# Designing a minibinder for a DUF2695 protein

Oily side chains and carboxylates ask different things of a binding partner. The first are readily buried, while the second are costly to pull out of water. The two lie side by side on the helices of our target, a DUF2695 domain-containing protein from Gammaproteobacteria, and a 71-residue minibinder has to contend with that mixture.

Target sequence: MASKEEKRRRAALVQAIVAEDTKKAIEEMPISLVHLGQLFDHLDEQVENGCDHTPRITTAFLTSNNLSHDSILPWLQEQGGFCDCEILANVEEIWESEISKNT

Starting binder: QNELEILIFIYEAIRRAYRRRLRALRRARGGSVSDHEAEEVLEIVLEEHGARLSPEMREIMRRFILEEFRQ

Computed backbone of the complex, before any changes:
Amino acid sequence: MASKEEKRRRAALVQAIVAEDTKKAIEEMPISLVHLGQLFDHLDEQVENGCDHTPRITTAFLTSNNLSHDSILPWLQEQGGFCDCEILANVEEIWESEISKNT
Amino acid sequence: QNELEILIFIYEAIRRAYRRRLRALRRARGGSVSDHEAEEVLEIVLEEHGARLSPEMREIMRRFILEEFRQ
């Protein structure tokens, strides 16, 4: 049977590995965490008025912030974000869950 | 990644989740939500998104969010 201290050490090790995986994932994003959060805020406000099933609002956000459409839009699509409402429904949840687990 | 940027991202996530739940509750109640109900909603959101935050950080975020949406 593992001791209480050994179980604590194993939990800490697992947490450190998970935190490192999250750090790598953030580093590989074609958009900063700050801009991603701002995008979600913008979508949360704007999608209330309806989604035309395109990434129109997202695309305007990228333009306004001088962010790459060619790298960011495919990255969002890979995570189920093909339109503004899907980005808010799918991509937000993925990253909020990923970040929250490691903080 | 900067710890501050992560905290801001989490704060924004909590704020969005709270706004959505509060709006849904207002629709269900036909307009107004008591301060007590609003505080209960925020506690649910903090447990969902902020379980790993220190009690001090949760209190700071709670105060900022409640103040923002009181107006």
């Amino acid at each position: 049977m593992a001791s209480k201290e050994e179980k604590r050490r194993r939990a800490a090790l697992v947490q450190a590995i998970v935190a490192e995986d999250t750090k790598k994932a953030i580093e590989e994003m074609p958009i900063s965490l700050v801009h991603l959060g701002q995008l979600f805020d913008h979508l949360d406000e704007q999608v209330e008025n309806g989604c035309d099933h395109t990434p129109r609002i997202t695309t305007a956000f990228l333009t306004s912030n001088n962010l790459s459409h060619d790298s960011i839009l495919p990255w969002l699509q890979e995570q189920g974000g093909f339109c503004d409402c899907e980005i808010l429904a799918n991509v937000e949840e993925i990253w909020e869950s990923e970040i929250s687990k490691n903080t | 990644q900067n710890e501050l940027e992560i905290l801001i991202f989490i704060y924004e996530a909590i704020r969005r989740a709270y706004r959505r739940r509060l709006r849904a509750l207002r629709r269900a109640r036909g307009g107004s939500v008591s301060d007590h109900e609003a505080e209960e909603v925020l506690e649910i959101v903090l447990e969902e998104h902020g379980a790993r935050l220190s009690p001090e950080m949760r209190e700071i975020m709670r105060r900022f969010i409640l103040e923002e949406f009181r107006q």

In the starting model, the binder lays its first helix across the site, with further contacts from its second helix and the following loop. Each variant is made from the running best and compared with it. All structures and outcomes here are computed predictions, with nothing measured in a lab.

1. The binder bearing Arg16 to Phe is predicted to fall far short of the running best, which is the starting design. On the first helix, Arg16 lies against the target's Phe40 and Asp44 and forms salt bridges with its Asp41, Glu92 and Glu96. With Phe there, the binder has no reliable placement. An aromatic ring can cover surface, but it probably leaves those clustered carboxylates without the countercharge they need.

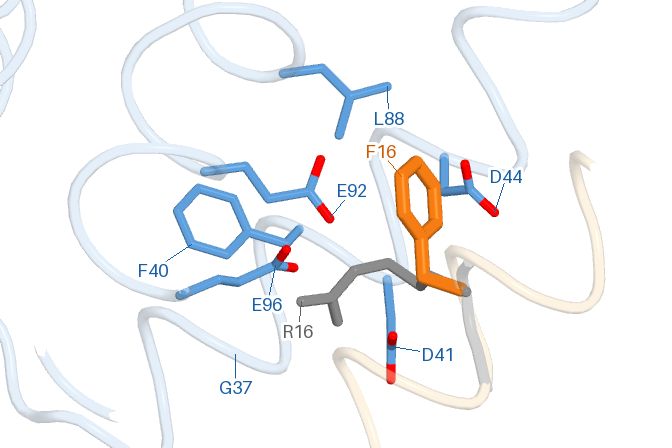
Arg16 to Phe, laid onto the earlier pose, with the old side chain in gray, the new one in orange, and target residues including Phe40, Asp41, Glu92 and Glu96 in blue. Only one of the repeated predictions is pictured each time, with dashes for its possible hydrogen bonds; the discussion ignores those that don't recur across predictions.

2. As a result of Arg19 to Lys, predicted affinity holds about level. Arg19, a turn further along the helix, pairs with the target's Asp44 and Glu48, while Lys keeps only the bridge to Asp44. A positive charge of either shape seems to serve here. The mutation is not carried forward.

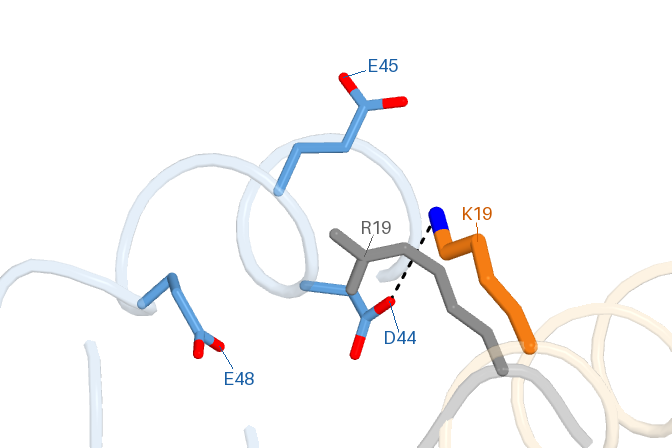
Arg19 to Lys beside target Asp44, Glu45 and Glu48.

3. According to the prediction, Arg15 to Leu makes the binder worse at holding the target. Neither side chain keeps up a contact with the target, but others on the first helix rearrange. Among the changes, Arg16 loses its salt bridge to target Glu96 and Phe9 loses touch with the same residue, while Ile6 gains target Ile99 and Arg23 pairs with target Asp44. The cost may therefore be indirect, through a looser hold on Glu96.

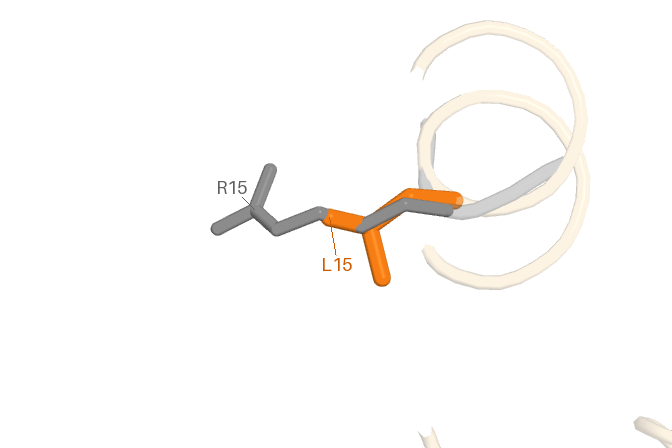
Arg15 to Leu, with the old binder laid onto the new pose and no target residue close enough to draw.

4. A change is made to the binder, Arg20 to Leu, and the computed outcome for binding is a steep decline. Arg20 bridges the target's Asp44 and Glu92, both of which Arg16 also touches. Leu is shorter and uncharged, and the variant finds no convincing position on the target. This suggests that the acidic cluster needs more positive charge than Arg16 supplies alone.

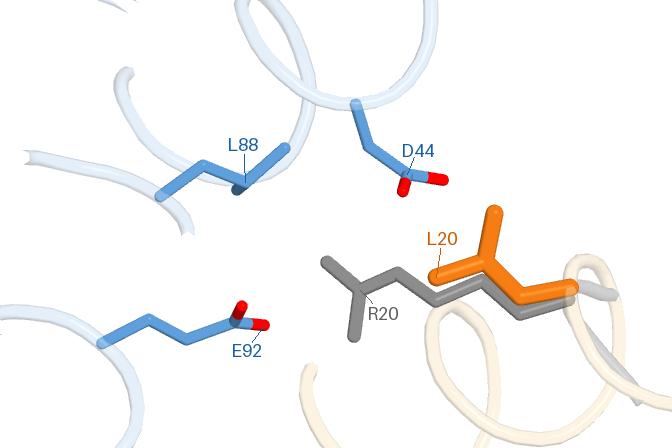
Arg20 to Leu, laid onto the earlier pose near target Asp44, Leu88 and Glu92.

5. If the binder takes on Arg16 to Lys, its engagement with the target is expected to be severely impaired. The charge is unchanged, yet the modelled binder no longer settles anywhere with confidence. Arginine ends in a broad, flat guanidinium group that donates hydrogen bonds in several directions. Lysine's compact amine probably cannot span the target's Asp41, Glu92 and Glu96 in the same way.

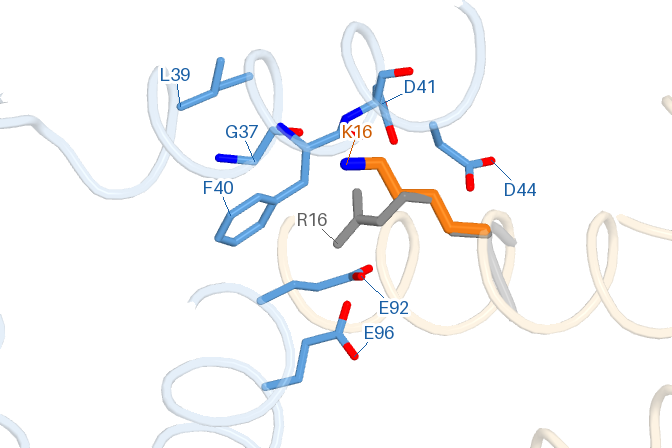
Arg16 to Lys, laid onto the earlier pose among target Phe40, Asp41, Asp44, Glu92 and Glu96.

6. The binder bearing Arg23 to Glu underperforms the running best in the prediction. Arg23, toward the far end of the first helix, rests against the target's Glu48 and forms a salt bridge with it. Glu makes no lasting contact, and the binder's Ile10 and Arg52 both lose target Thr103. Putting a negative charge near an acidic surface plausibly turns attraction into repulsion.

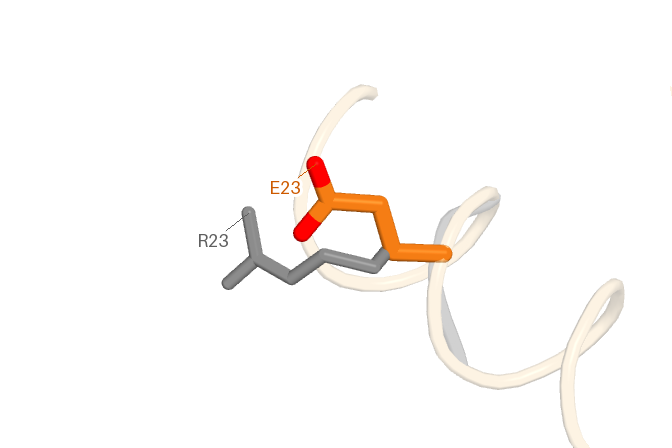
Arg23 to Glu, with the old binder laid onto the new pose and no target residue within drawing range.

7. As a result of Val41 to Ala, predicted affinity increases. This position on the binder's second helix has no steady contact with the target before or after. The pose shifts and Ile10 lets go of target Thr103, which does not explain the gain. A smaller side chain might let the binder's helices settle differently, but that is a guess. Ala41 is carried forward in the new running best.

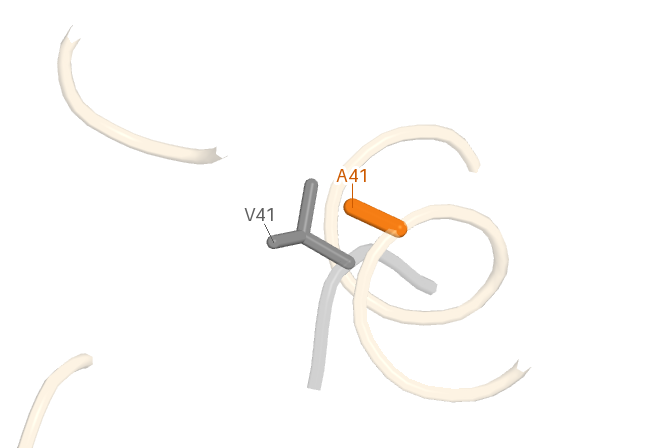
Val41 to Ala, with no target residue near enough to show.

8. According to the prediction, Arg16 to Val makes the binder far worse at holding the target. No dependable pose remains. Valine has neither the length to lie along the target's Phe40 and Asp44 nor the charge to pair with the surrounding acids. Its branching close to the backbone also suits a helix poorly, which may add to the loss.

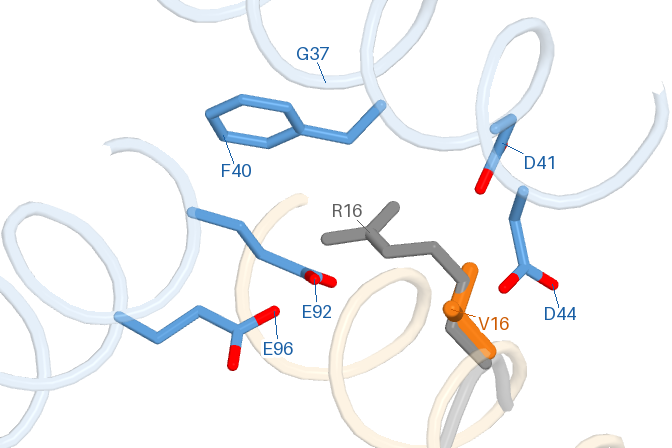
Arg16 to Val, laid onto the earlier pose facing target Phe40, Asp41, Asp44, Glu92 and Glu96.

9. The binder receives Phe9 to Lys, and the modelled outcome for binding is a large decline. Phe9, on the first helix, sits in a mostly hydrophobic pocket made by the target's Leu33, Leu36, Gly37, Phe40, Trp95, Glu96 and Ile99. The Lys variant cannot be placed with any certainty. Burying a charge among those oily walls is likely to be expensive, even with acids nearby, and the ring's broad packing surface is gone too.

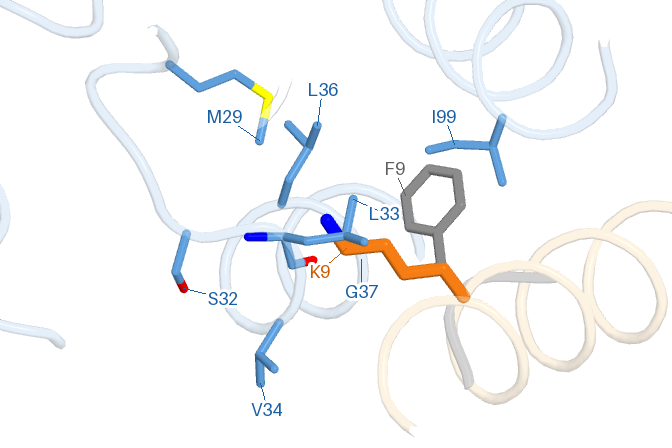
Phe9 to Lys, laid onto the earlier pose beside target Leu33, Leu36, Gly37 and Ile99.

10. If the binder takes on Glu3 to Ala, its engagement with the target is predicted to be greatly impaired. Glu3, near the start of the first helix, only grazes the target's Gln15, and Ala has no stable contact. Elsewhere, Phe9 and Arg16 lose their contacts with target Glu96, as they do in variant 3, although the binder's His49 gains a hydrogen bond to it and Ile6 and Ile10 add some packing. The disturbance around Glu96 may matter, but the contacts do not account for so large a drop.

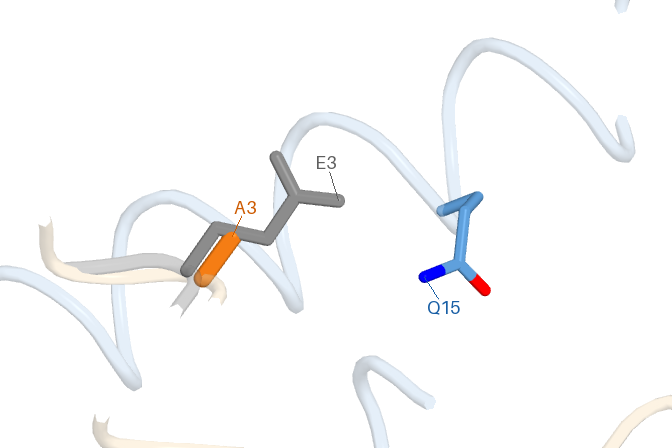
Glu3 to Ala next to target Gln15.

11. The binder bearing Gln1 to Asn is predicted to outperform the running best. The mutation shortens the amide side chain at the binder's tip by one carbon, and neither version engages the target. Further off, Ile10 meets target Ser100, and the binder's own Glu48 forms a salt bridge with target Lys101, while Arg52 loses its hydrogen bond to that lysine's backbone. The new pairing could help, though how Asn1 would bring it about is unclear. Asn1 joins Ala41 in the running best.

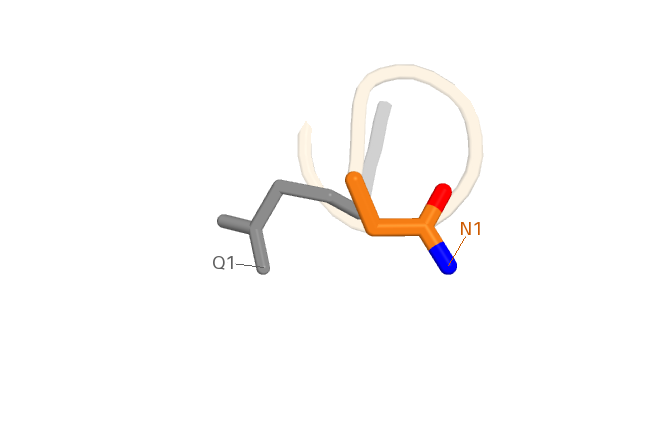
Gln1 to Asn, with no target residue close enough to appear.

12. As a result of Glu12 to Met, computed affinity increases. Glu12, on the first helix between Phe9 and Arg16, holds a negative charge close to the target's Asp41. Met instead nestles against the target's Val34, Gly37 and Gln38, and the binder's Ile8 now reaches Val34 as well. Both the relief of repulsion and the added packing probably contribute, and this mutation cannot separate them. Met12 is kept, alongside Asn1 and Ala41.

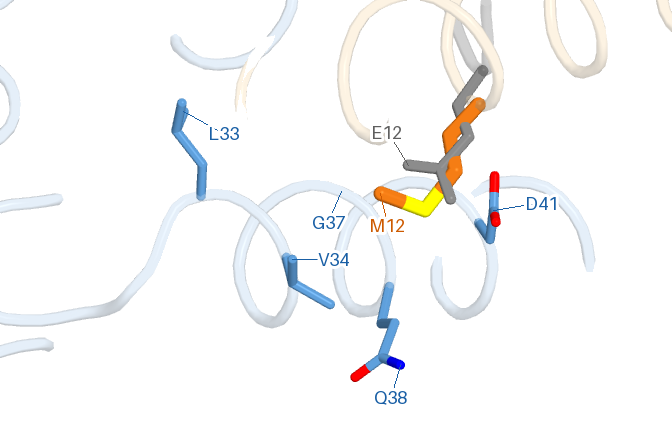
Glu12 to Met with target Val34, Gly37, Gln38 and Asp41.

13. According to the prediction, Arg16 to Phe, now made in this updated design, leaves the binder much worse at holding the target. In the running best, Arg16 has its original salt bridges plus a hydrogen bond to the backbone of target Gly37. The variant adopts a different pose, with Phe16 against the target's Leu33, Gly37, Trp95 and Glu96. Those residues otherwise surround Phe9, so the new ring appears to favor the hydrophobic pocket over the acidic cluster.

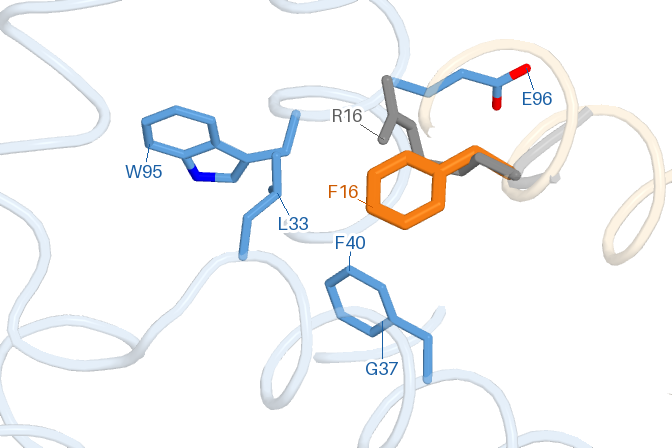
Arg16 to Phe, with the old binder laid onto the new pose, near target Leu33, Gly37, Trp95 and Glu96.

14. A change is made to the binder, Phe9 to Leu, and the predicted outcome for binding is a sharp decline. Leucine keeps the position hydrophobic, but the complex no longer has a well-defined arrangement. Being oily is apparently not enough. The smaller side chain probably cannot fill the space that the ring occupies between the target's Leu33, Phe40, Trp95 and Ile99.

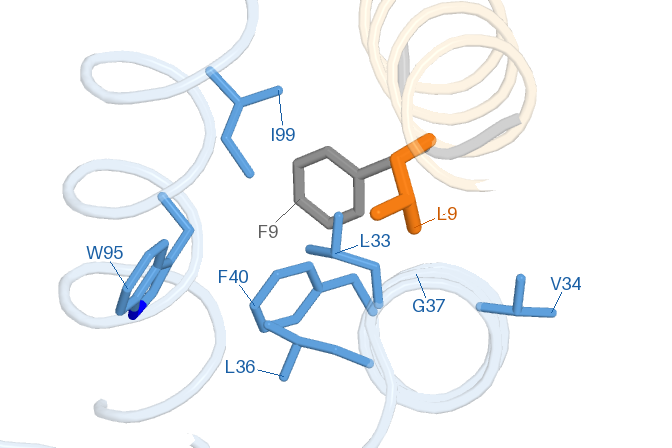
Phe9 to Leu, laid onto the earlier pose among target Leu33, Leu36, Phe40, Trp95 and Ile99.

15. If the binder takes on Phe9 to Ile, its engagement with the target is expected to be badly impaired. Ile arranges the same atoms as Leu differently, and it too yields no trustworthy pose. Together with the Lys and Leu results, this points to a pocket that prefers a large, flat ring, able to lie over target Gly37 and meet the aromatic Phe40 and Trp95.

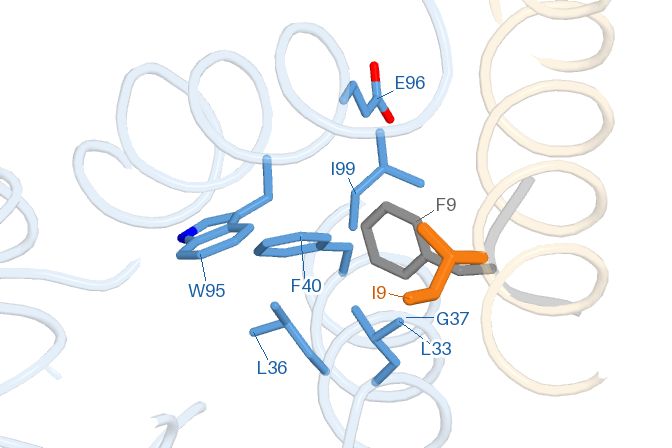
Phe9 to Ile, laid onto the earlier pose with target Leu33, Gly37, Phe40, Trp95 and Ile99.

16. The binder bearing Glu5 to Ile is predicted to underperform the running best by a wide margin. Glu5, early in the first helix, leans on the target's Val34. Ile might seem a natural partner for valine, but the binder takes up a different pose, with Ile5 against target Gln79. Perhaps a charged residue at the rim helps define which way the hydrophobic face points, and an extra oily group opens up competing placements.

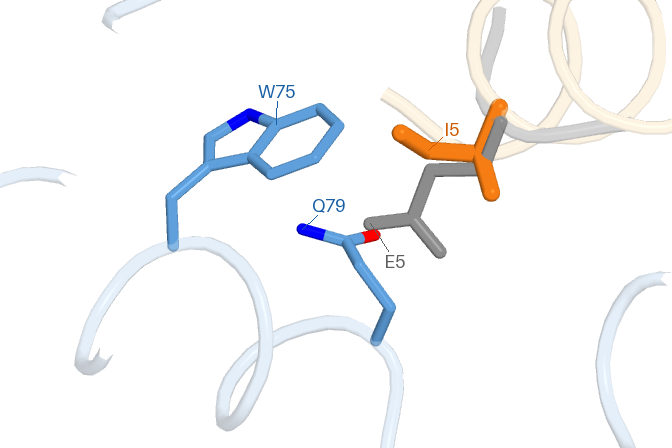
Glu5 to Ile, with the old binder laid onto the new pose, near target Trp75 and Gln79.

17. With Arg52 changed to Ser, predicted affinity stays about the same. From the loop after the second helix, Arg52 touches the target's Val18 and donates a hydrogen bond to the backbone of its Ile99. Ser merely brushes target Ser100 and Thr103. The binder's Ile6 gains Thr103, its Ile10 loses Ser100, and its Glu48 parts from target Lys101. These peripheral contacts seem dispensable, which also casts doubt on the Lys101 salt bridge as the reason for the gain in variant 11. The running best keeps Arg52.

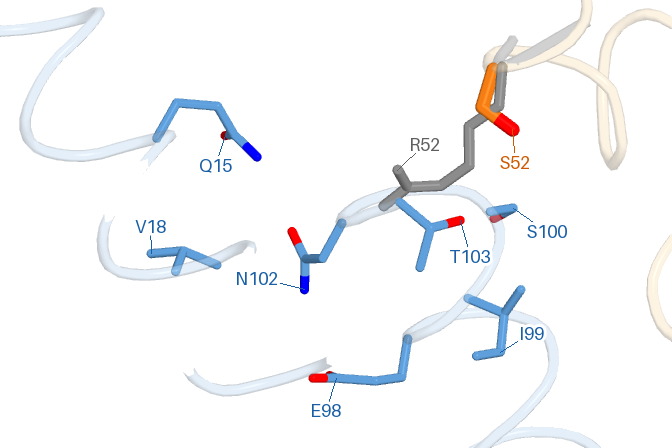
Arg52 to Ser near target Val18, Ile99, Ser100 and Thr103.

The best design overall is variant 12, which carries Gln1 to Asn, Glu12 to Met and Val41 to Ala. It is predicted to bind far better than the starting design, and its interface is modelled with confidence.

Final binder: NNELEILIFIYMAIRRAYRRRLRALRRARGGSVSDHEAEEALEIVLEEHGARLSPEMREIMRRFILEEFRQ

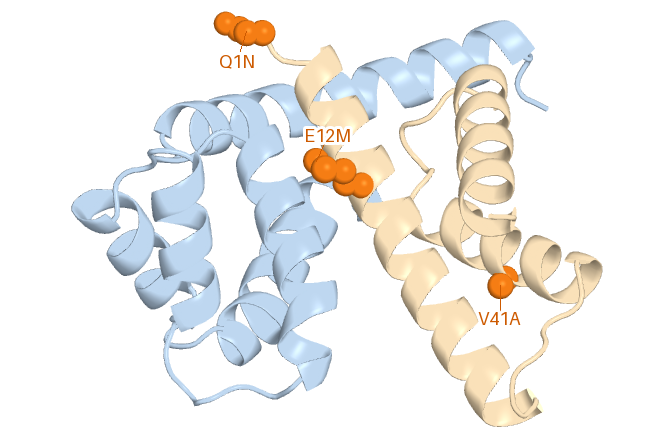
The whole final complex, with the target in pale blue, the binder in pale orange, and the binder's Asn1, Met12 and Ala41 as orange spheres.

For this target, the predictions favor a helix that presents an aromatic anchor followed by a stripe of positive charge. Binder positions 9, 16 and 20 carry the interface. Position 9 wants Phe in the pocket around the target's Phe40 and Trp95, where Leu, Ile and Lys all fare much worse. Position 16 wants Arg among the target's Asp41, Glu92 and Glu96, and even Lys is no substitute. Position 20 favors Arg over Leu, facing the target's Asp44 and Glu92.

Around that core, the predictions accept Arg or Lys at binder position 19, prefer Arg to Glu at 23, and favor an uncharged, flexible Met at 12. Loop position 52 tolerates Ser. They argue against placing carboxylates beside the target's acids, and against assuming that a nonpolar replacement at the edge is harmless, since the binder's Glu3, Glu5 and Arg15 each do better than the one tried. Asn1 and Ala41 are favored without any steady contact with the target, so positions away from the interface deserve testing too.